Side-chain changes in a minibinder against a mycobacterial ESAT-6-like protein

The target is an ESAT-6-like protein from Mycobacteriaceae.

Target sequence: MDHLKVDPDVAFNTSRSVSNDAVELHEQLDSLQHDWDNLSRGWSGAASSAYSPLWAEWLDGATTLVDTLEELSRKVAAAAAQYVDQDGSAAASIDSTAVDLGL

Starting binder sequence: MKKKKKEKKEKIIKELEEDAKNISDPFEGLFDDIKIKIDSFKKALKKPFKDGKSLEILIEELDDLIYLLYLLVDLANDFIKKFKKKIEKLKK

Predicted structure:
């Protein structure tokens, strides 16, 4: 039988690290928005006006992707928790996981 | 004199548009790659909770996603620096 090759603690720590990175990325996106606002207001010429819609689309897409990354990091932690539970209680069924929350 | 100033301004604007095009294409490609990887990740989450190999793959994919997002932010920072330098040239 193959042994578990990934330490569940690695998955939990990776999920936490990525969540912290998502916070950092949000802060960097906020800083970029601030920089763009300052530059574009100080320059109201044709170049700024031509690029502003592309910048807005980029920032919105990037923000959405960072939000999605944060969601996926939590799902990795959930998957690691399920894997640990299944490994520790291989005979037990897990089909009642949603009902186990009791809320 | 006005003609020379207008021609210099038009040249810098054209350079900014070219820079925007050169940056926009890699951004679109990177956005698409990230979205494809996210979709693959979500499909993997539905199936393979049952072994450590599947969890290892999810961890590696998550690391790849964070790297790609930092790369995206780095590209945006480079564009801001280029844009700032060209705006400064337009002022003097």
């Amino acid at each position: 039988m193959d042994h578990l090759k990934v330490d569940p603690d690695v998955a939990f720590n990776t999920s936490r690290s990525v969540s912290n990175d998502a916070v950092e990325l949000h802060e960097q996106l906020d800083s970029l928005q601030h920089d763009w606002d300052n530059l574009s207001r100080g320059w109201s010429g044709a170049a700024s006006s031509a690029y502003s819609p592309l910048w807005a689309e980029w920032l919105d897409g990037a923000t959405t992707l960072v939000d999605t990354l944060e969601e996926l990091s939590r799902k990795v932690a959930a998957a690691a928790a399920q894997y640990v539970d299944q490994d520790g209680s291989a005979a037990a069924s897990i089909d009642s996981t949603a009902v186990d929350l009791g809320l | 004199m006005k003609k020379k100033k207008k021609e210099k301004k038009e040249k810098i604007i054209k350079e900014l548009e070219e820079d925007a095009k050169n940056i926009s294409d890699p951004f679109e490609g990177l956005f698409d790659d990230i979205k494809i990887k996210i979709d693959s990740f979500k499909k993997a989450l539905k199936k393979p909770f049952k072994d450590g190999k599947s969890l290892e793959i999810l961890i590696e994919e998550l690391d790849d996603l964070i790297y790609l997002l930092y790369l995206l932010v780095d590209l945006a920072n480079d564009f801001i620096k280029k844009f700032k330098k060209k705006i400064e040239k337009l002022k003097k």

All structures and outcomes described here are computed predictions, and none has been measured in an experiment.

The first variant places F79D+I87M on the binder, and predicted affinity decreases relative to the starting design, which serves as the reference. Both positions lie in the binder's second helix. F79 rests against the target's aromatic residues W36, Y51 and W55, whereas aspartate finds no stable partner there. M87 keeps the contacts that isoleucine makes with target L39 and W43, and adds G42. Replacing a ring with a charge in aromatic surroundings is the likelier cause of the loss, although the two changes are not tested separately.

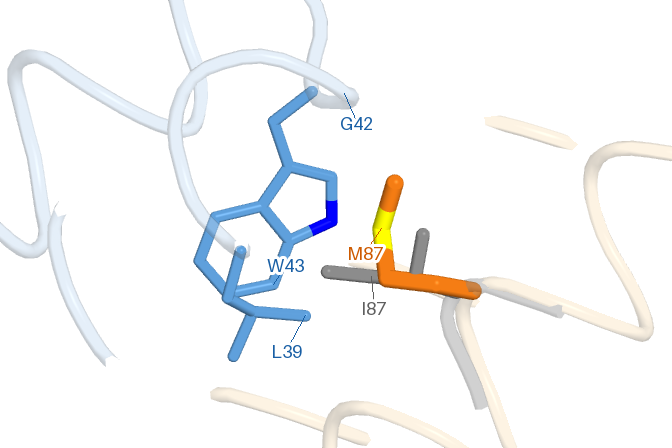
The I87M change beside target L39, G42 and W43, with the old side chain in gray, the new one in orange and target residues in blue. Each close-up shows one of several predicted models, with close polar atoms joined by dashes; the text goes by what most predictions agree on, which may be fewer bonds.

With L45R, the binder is predicted to bind the target less readily than the reference does. L45, in the first helix, lies against target K75, which the arginine only grazes. Leucine can cover the hydrocarbon stem of a lysine, while arginine brings a second positive charge to the site and may be a poor neighbor for that reason.

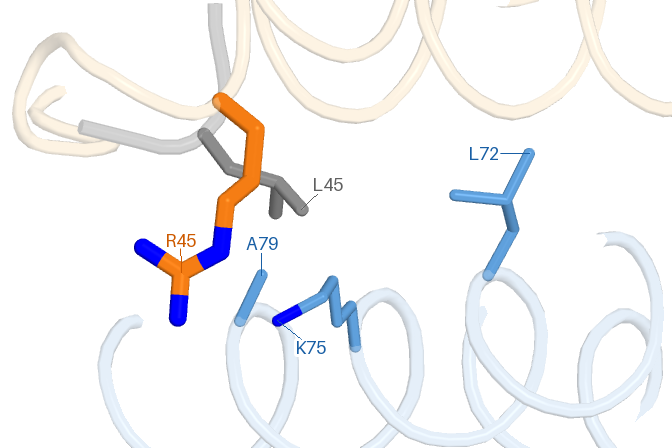
The L45R change with target L72, K75 and A79.

Applied to the reference, K50S+L55M disfavors predicted binding. Binder K50, in the loop between the helices, has only marginal contact with target Y83 and Q86, and serine retains a trace of that with Y83. L55, in the second helix, sits among target V6, A11, A79, A80 and Y83. Methionine gives up A79 and Y83, and binder L62 also loses target S73. The branched leucine may fill this hydrophobic site better than a flexible methionine, though a contribution from the loop change cannot be excluded.

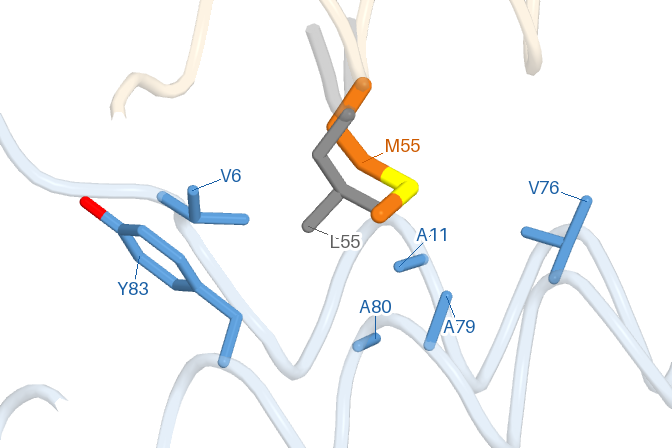
The L55M change with target V6, A11, V76, A79, A80 and Y83.

The I80L change seems to do nothing to predicted affinity. In the second helix, isoleucine meets target W36 and W55, while leucine meets L32 and W55, and the neighboring binder F79 loses its contact with W36. One hydrophobic arrangement apparently substitutes for another of similar value. The starting design remains the reference.

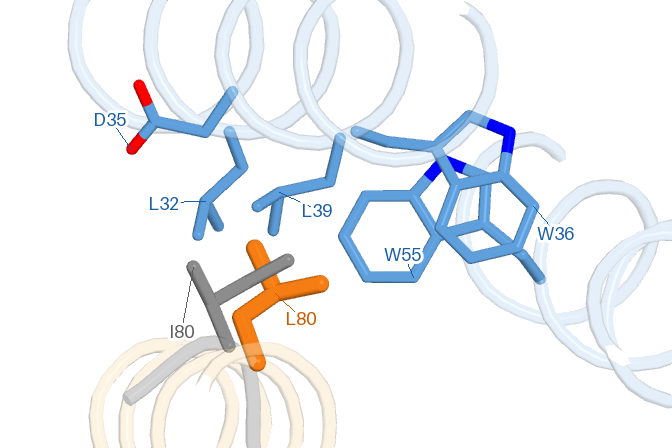
The I80L change with target L32, D35, W36, L39 and W55.

After F27L, computed affinity for the target is reduced. Both side chains reach target W58 from the first helix, so the partner is the same, but an aromatic ring may offer the tryptophan a broader surface than leucine can. Binder L55 also loses target Y83, a distant effect for which the local contacts give no explanation.

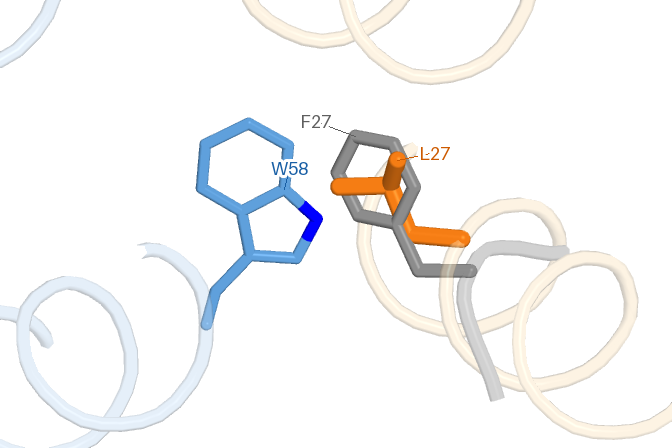
The F27L change beside target W58.

When L16I+F31S is present, the binder's hold on the target is expected to loosen. Both changes are in the first helix. Position 16 exchanges a contact with target A47 for one with Y51, including a backbone hydrogen bond. F31 spreads over target W58, G61, A62 and L65, whereas serine only brushes L65. Glycine and alanine leave room on a helix surface for a large ring, and vacating that room probably costs more than the change at position 16, though the pair leaves this unresolved.

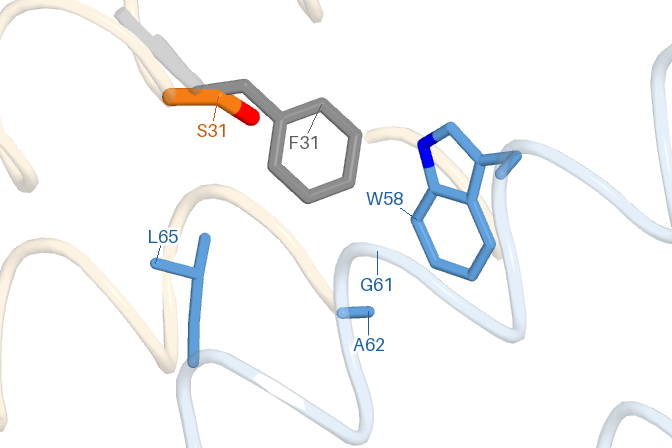
The F31S change with target W58, G61, A62 and L65.

The next variant places I66K on the binder, and predicted affinity increases relative to the reference. I66, in the second helix, contacts target D21 and L69 but offers nothing to the aspartate's charge. Lysine keeps both contacts and forms a salt bridge with D21. Its hydrocarbon stem and charged tip appear to suit this mixed site, enough to outweigh the contacts lost between binder L69 and target L25 and between binder F79 and target W36. The I66K design becomes the reference.

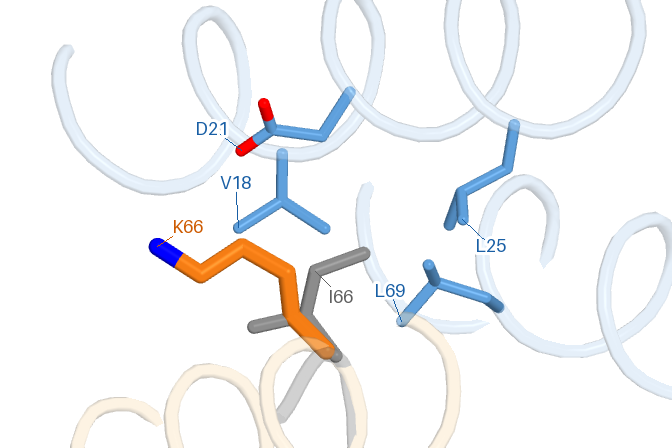
The I66K change with target V18, D21, L25 and L69.

Carrying E56K+F79Q, the binder is predicted to engage the target less readily than the new reference. Early in the second helix, E56 rests against target V6, while lysine only skims H3, L4 and V6. F79 contacts target Y51 in this reference, but glutamine holds no lasting contact, and binder F83 loses target L39. The result resembles that of the variant containing F79D and suggests that a polar side chain cannot replace this ring, although this pair alone does not apportion the loss.

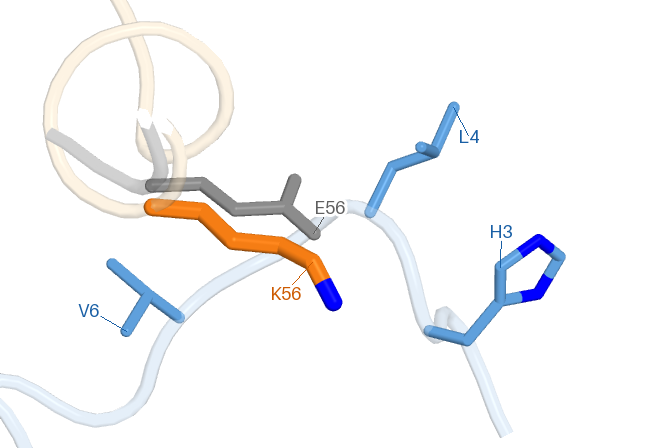
The E56K change with target H3, L4 and V6.

Introduced into the reference, E17V+F79I strongly disfavors predicted binding. E17, in the first helix, contacts target A47, and F79 contacts target Y51. Each replacement is left at the very edge of contact with the same partner. Isoleucine is hydrophobic, so position 79 may need the reach and flat shape of phenylalanine as well as its nonpolar character. Valine is also a poorer helix former than glutamate, and either change could contribute to the size of the drop.

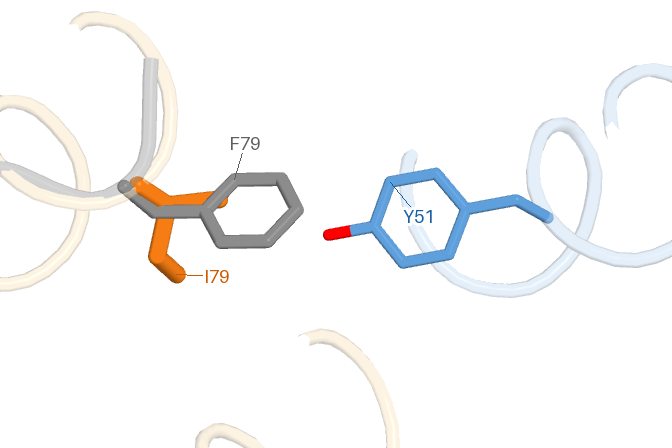
The F79I change beside target Y51.

The F31V+K66D pair seems to hurt predicted binding severely. Valine retains only a glancing contact with target L65, in place of the phenylalanine's coverage of W58, G61, A62 and L65. D66 contacts target V18 and D21, but loses L69 and replaces the salt bridge with two negative charges in close proximity. A new contact between binder I80 and target L32 does not compensate. An emptied hydrophobic site and charge repulsion plausibly act together, in unknown proportions.

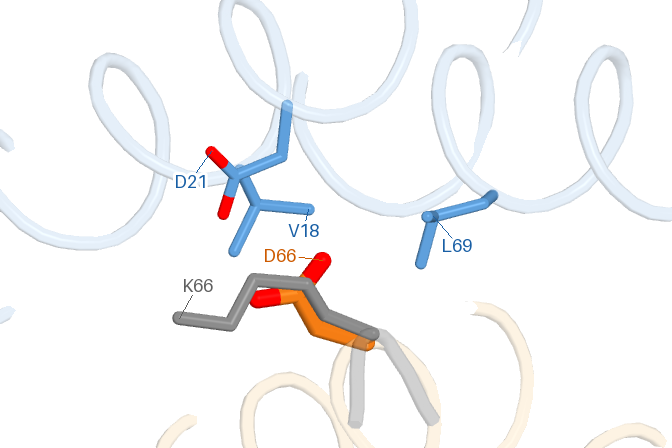
The K66D change with target V18, D21 and L69.

Following L16A, modelled affinity for the target is reduced. In the reference, binder L16 reaches target W43, whereas alanine lies against A47. The pose adjusts, bringing binder I13 to target A46 and binder F79 back to target W36. These gains apparently fail to make up for the hydrophobic bulk removed at position 16.

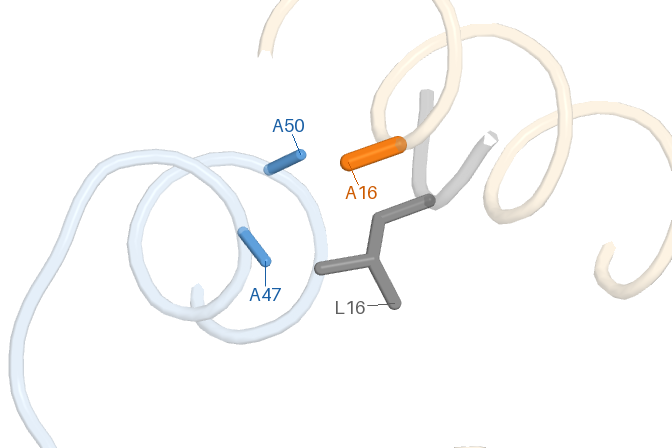
The L16A change with target A47 and A50, the old binder superimposed on the new pose.

With F31Y in place, the binder's hold on the target is predicted to loosen. Tyrosine keeps target G61 and L65 but loses W58 and A62. The only chemical difference is a hydroxyl group, which may be hard to accommodate on this close-fitting, largely nonpolar surface. Together with the serine and valine variants, this suggests that the site prefers a large ring without a polar tip.

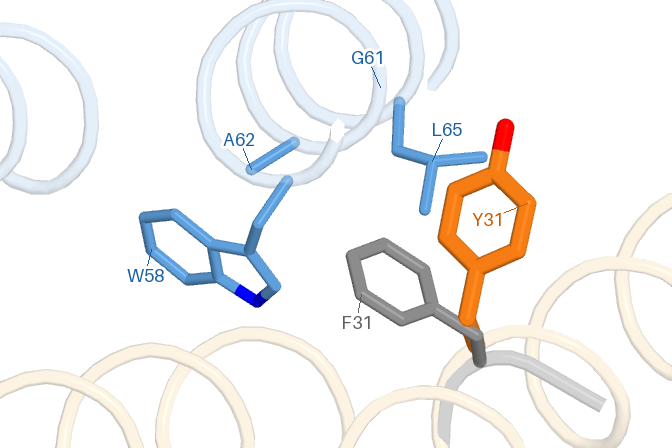
The F31Y change with target W58, G61, A62 and L65.

In the variant bearing F41L+A76G, predicted affinity increases relative to the reference. F41, in the first helix, contacts target L72 and V76, and leucine keeps only L72. Binder A76, in the second helix, contacts target L32 and W58, while glycine makes only faint contact with L32, W55 and W58. Elsewhere, binder S24 gains target L54, binder K42 gains target L72 and binder L45 gains target V76, although binder L55 loses target A79.

Since both changed positions lose contact, their own interactions do not explain the improvement. The smaller residues may let the helices settle differently against the target, but neither change can be credited alone. Both are carried forward with I66K as the new reference.

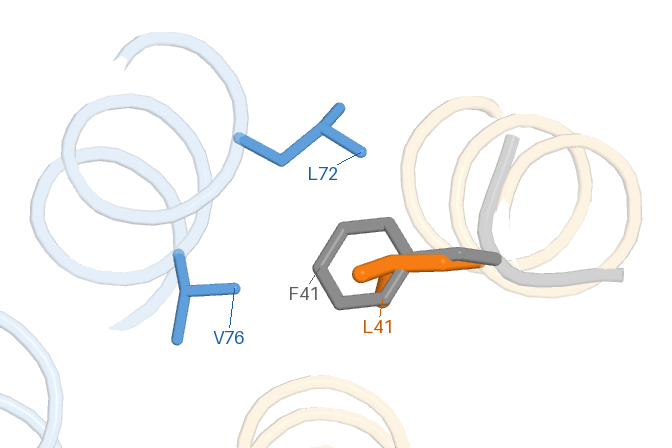
The F41L change with target L72 and V76.

Given I38L+I80A, the binder is predicted to bind the target far less readily. In the reference, I38 in the first helix meets target T68 and L72, and I80 in the second meets target L32, D35, W36 and W55. The variant cannot be placed reliably on the target, so its new contacts are unknown. Alanine would remove much of a well-surrounded side chain, and leucine would alter the shape at position 38, but any division of the loss between them is conjecture.

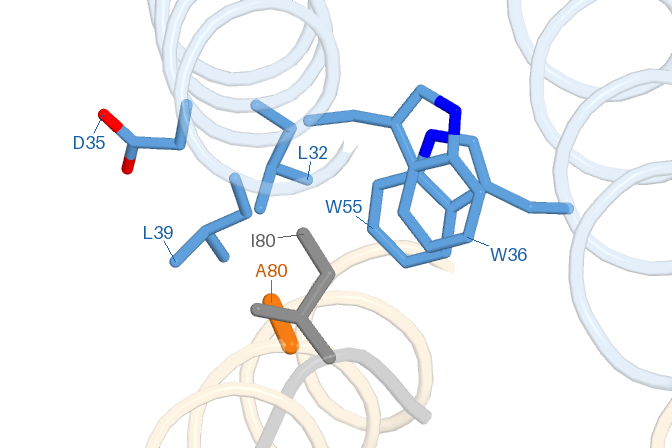
The I80A change with target L32, D35, W36, L39 and W55.

Applied alone to the reference, E56K is predicted to be neutral for binding. Lysine lies against target V6 as glutamate does, suggesting that this contact depends on the side-chain stem and little on charge. This points to F79Q as the likelier source of the earlier loss with E56K+F79Q, although the reference has since changed. E56K is not retained.

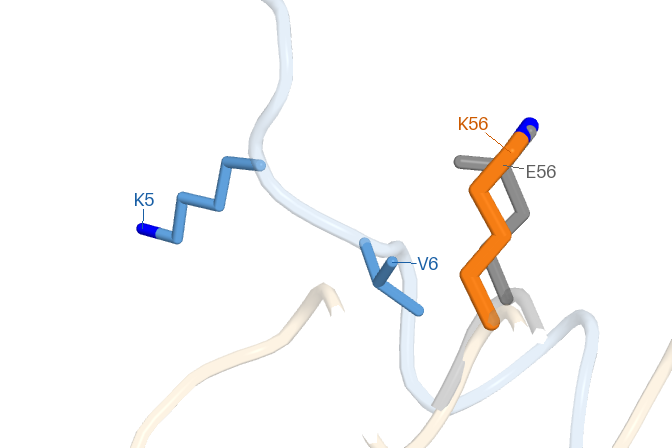
The E56K change with target K5 and V6.

The Y70F change seems to make no difference to computed affinity. Y70, in the second helix, lies across target D21, E24 and L25 and forms a hydrogen bond with D21. Phenylalanine keeps those neighbors without the hydrogen bond, and binder F83 gains target S48. The hydroxyl appears dispensable, perhaps because binder K66 already provides D21 with a polar partner. The reference keeps its tyrosine.

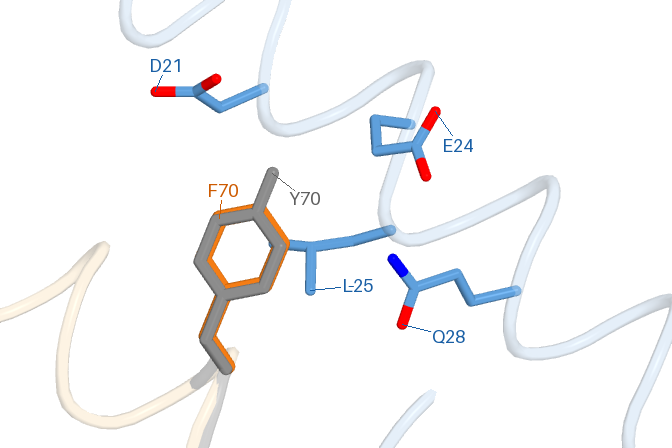
The Y70F change with target D21, E24, L25 and Q28.

The best design overall is the starting binder with F41L+I66K+A76G. Its predicted binding is far better than that of the starting design, and its interface is modelled with confidence.

Final binder sequence: MKKKKKEKKEKIIKELEEDAKNISDPFEGLFDDIKIKIDSLKKALKKPFKDGKSLEILIEELDDLKYLLYLLVDLGNDFIKKFKKKIEKLKK

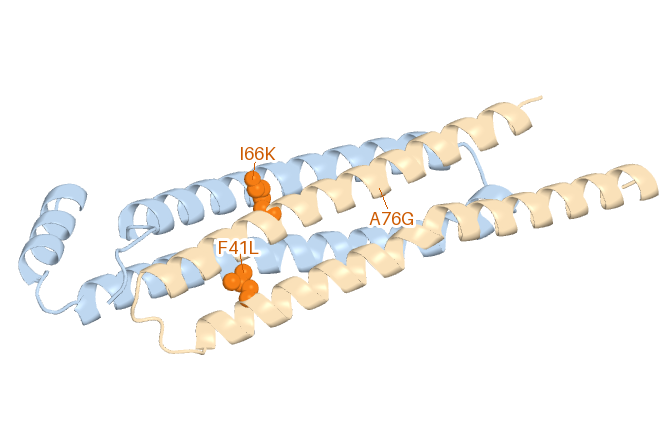
The whole final complex, with the target in pale blue, the binder in pale orange and the side chains that differ from the start as orange spheres.

Against this target, the predictions favor a long hydrophobic face built from both binder helices. On the first helix, single changes support leucine over alanine at position 16, phenylalanine at positions 27 and 31 around target W58, and leucine over arginine at position 45 beside target K75. On the second, paired changes point less directly to leucine at position 55 and to phenylalanine at position 79, among target W36, Y51 and W55. Position 80 accepts isoleucine or leucine, position 70 tyrosine or phenylalanine, and position 56 either charge. Binder I59, L62, L69, V73 and F83 also carry the modelled interface, but their preferences are untested.

Within this face, the predictions favor a lysine at position 66 to pair with target D21, and the smaller combination of leucine at 41 and glycine at 76, so more bulk is not always better. They disfavor a hydroxyl on the ring at position 31. On the evidence of paired changes, they also argue against small residues at 31, polar or aliphatic replacements at 79, a negative charge facing target D21, and alanine at 80 combined with leucine at 38.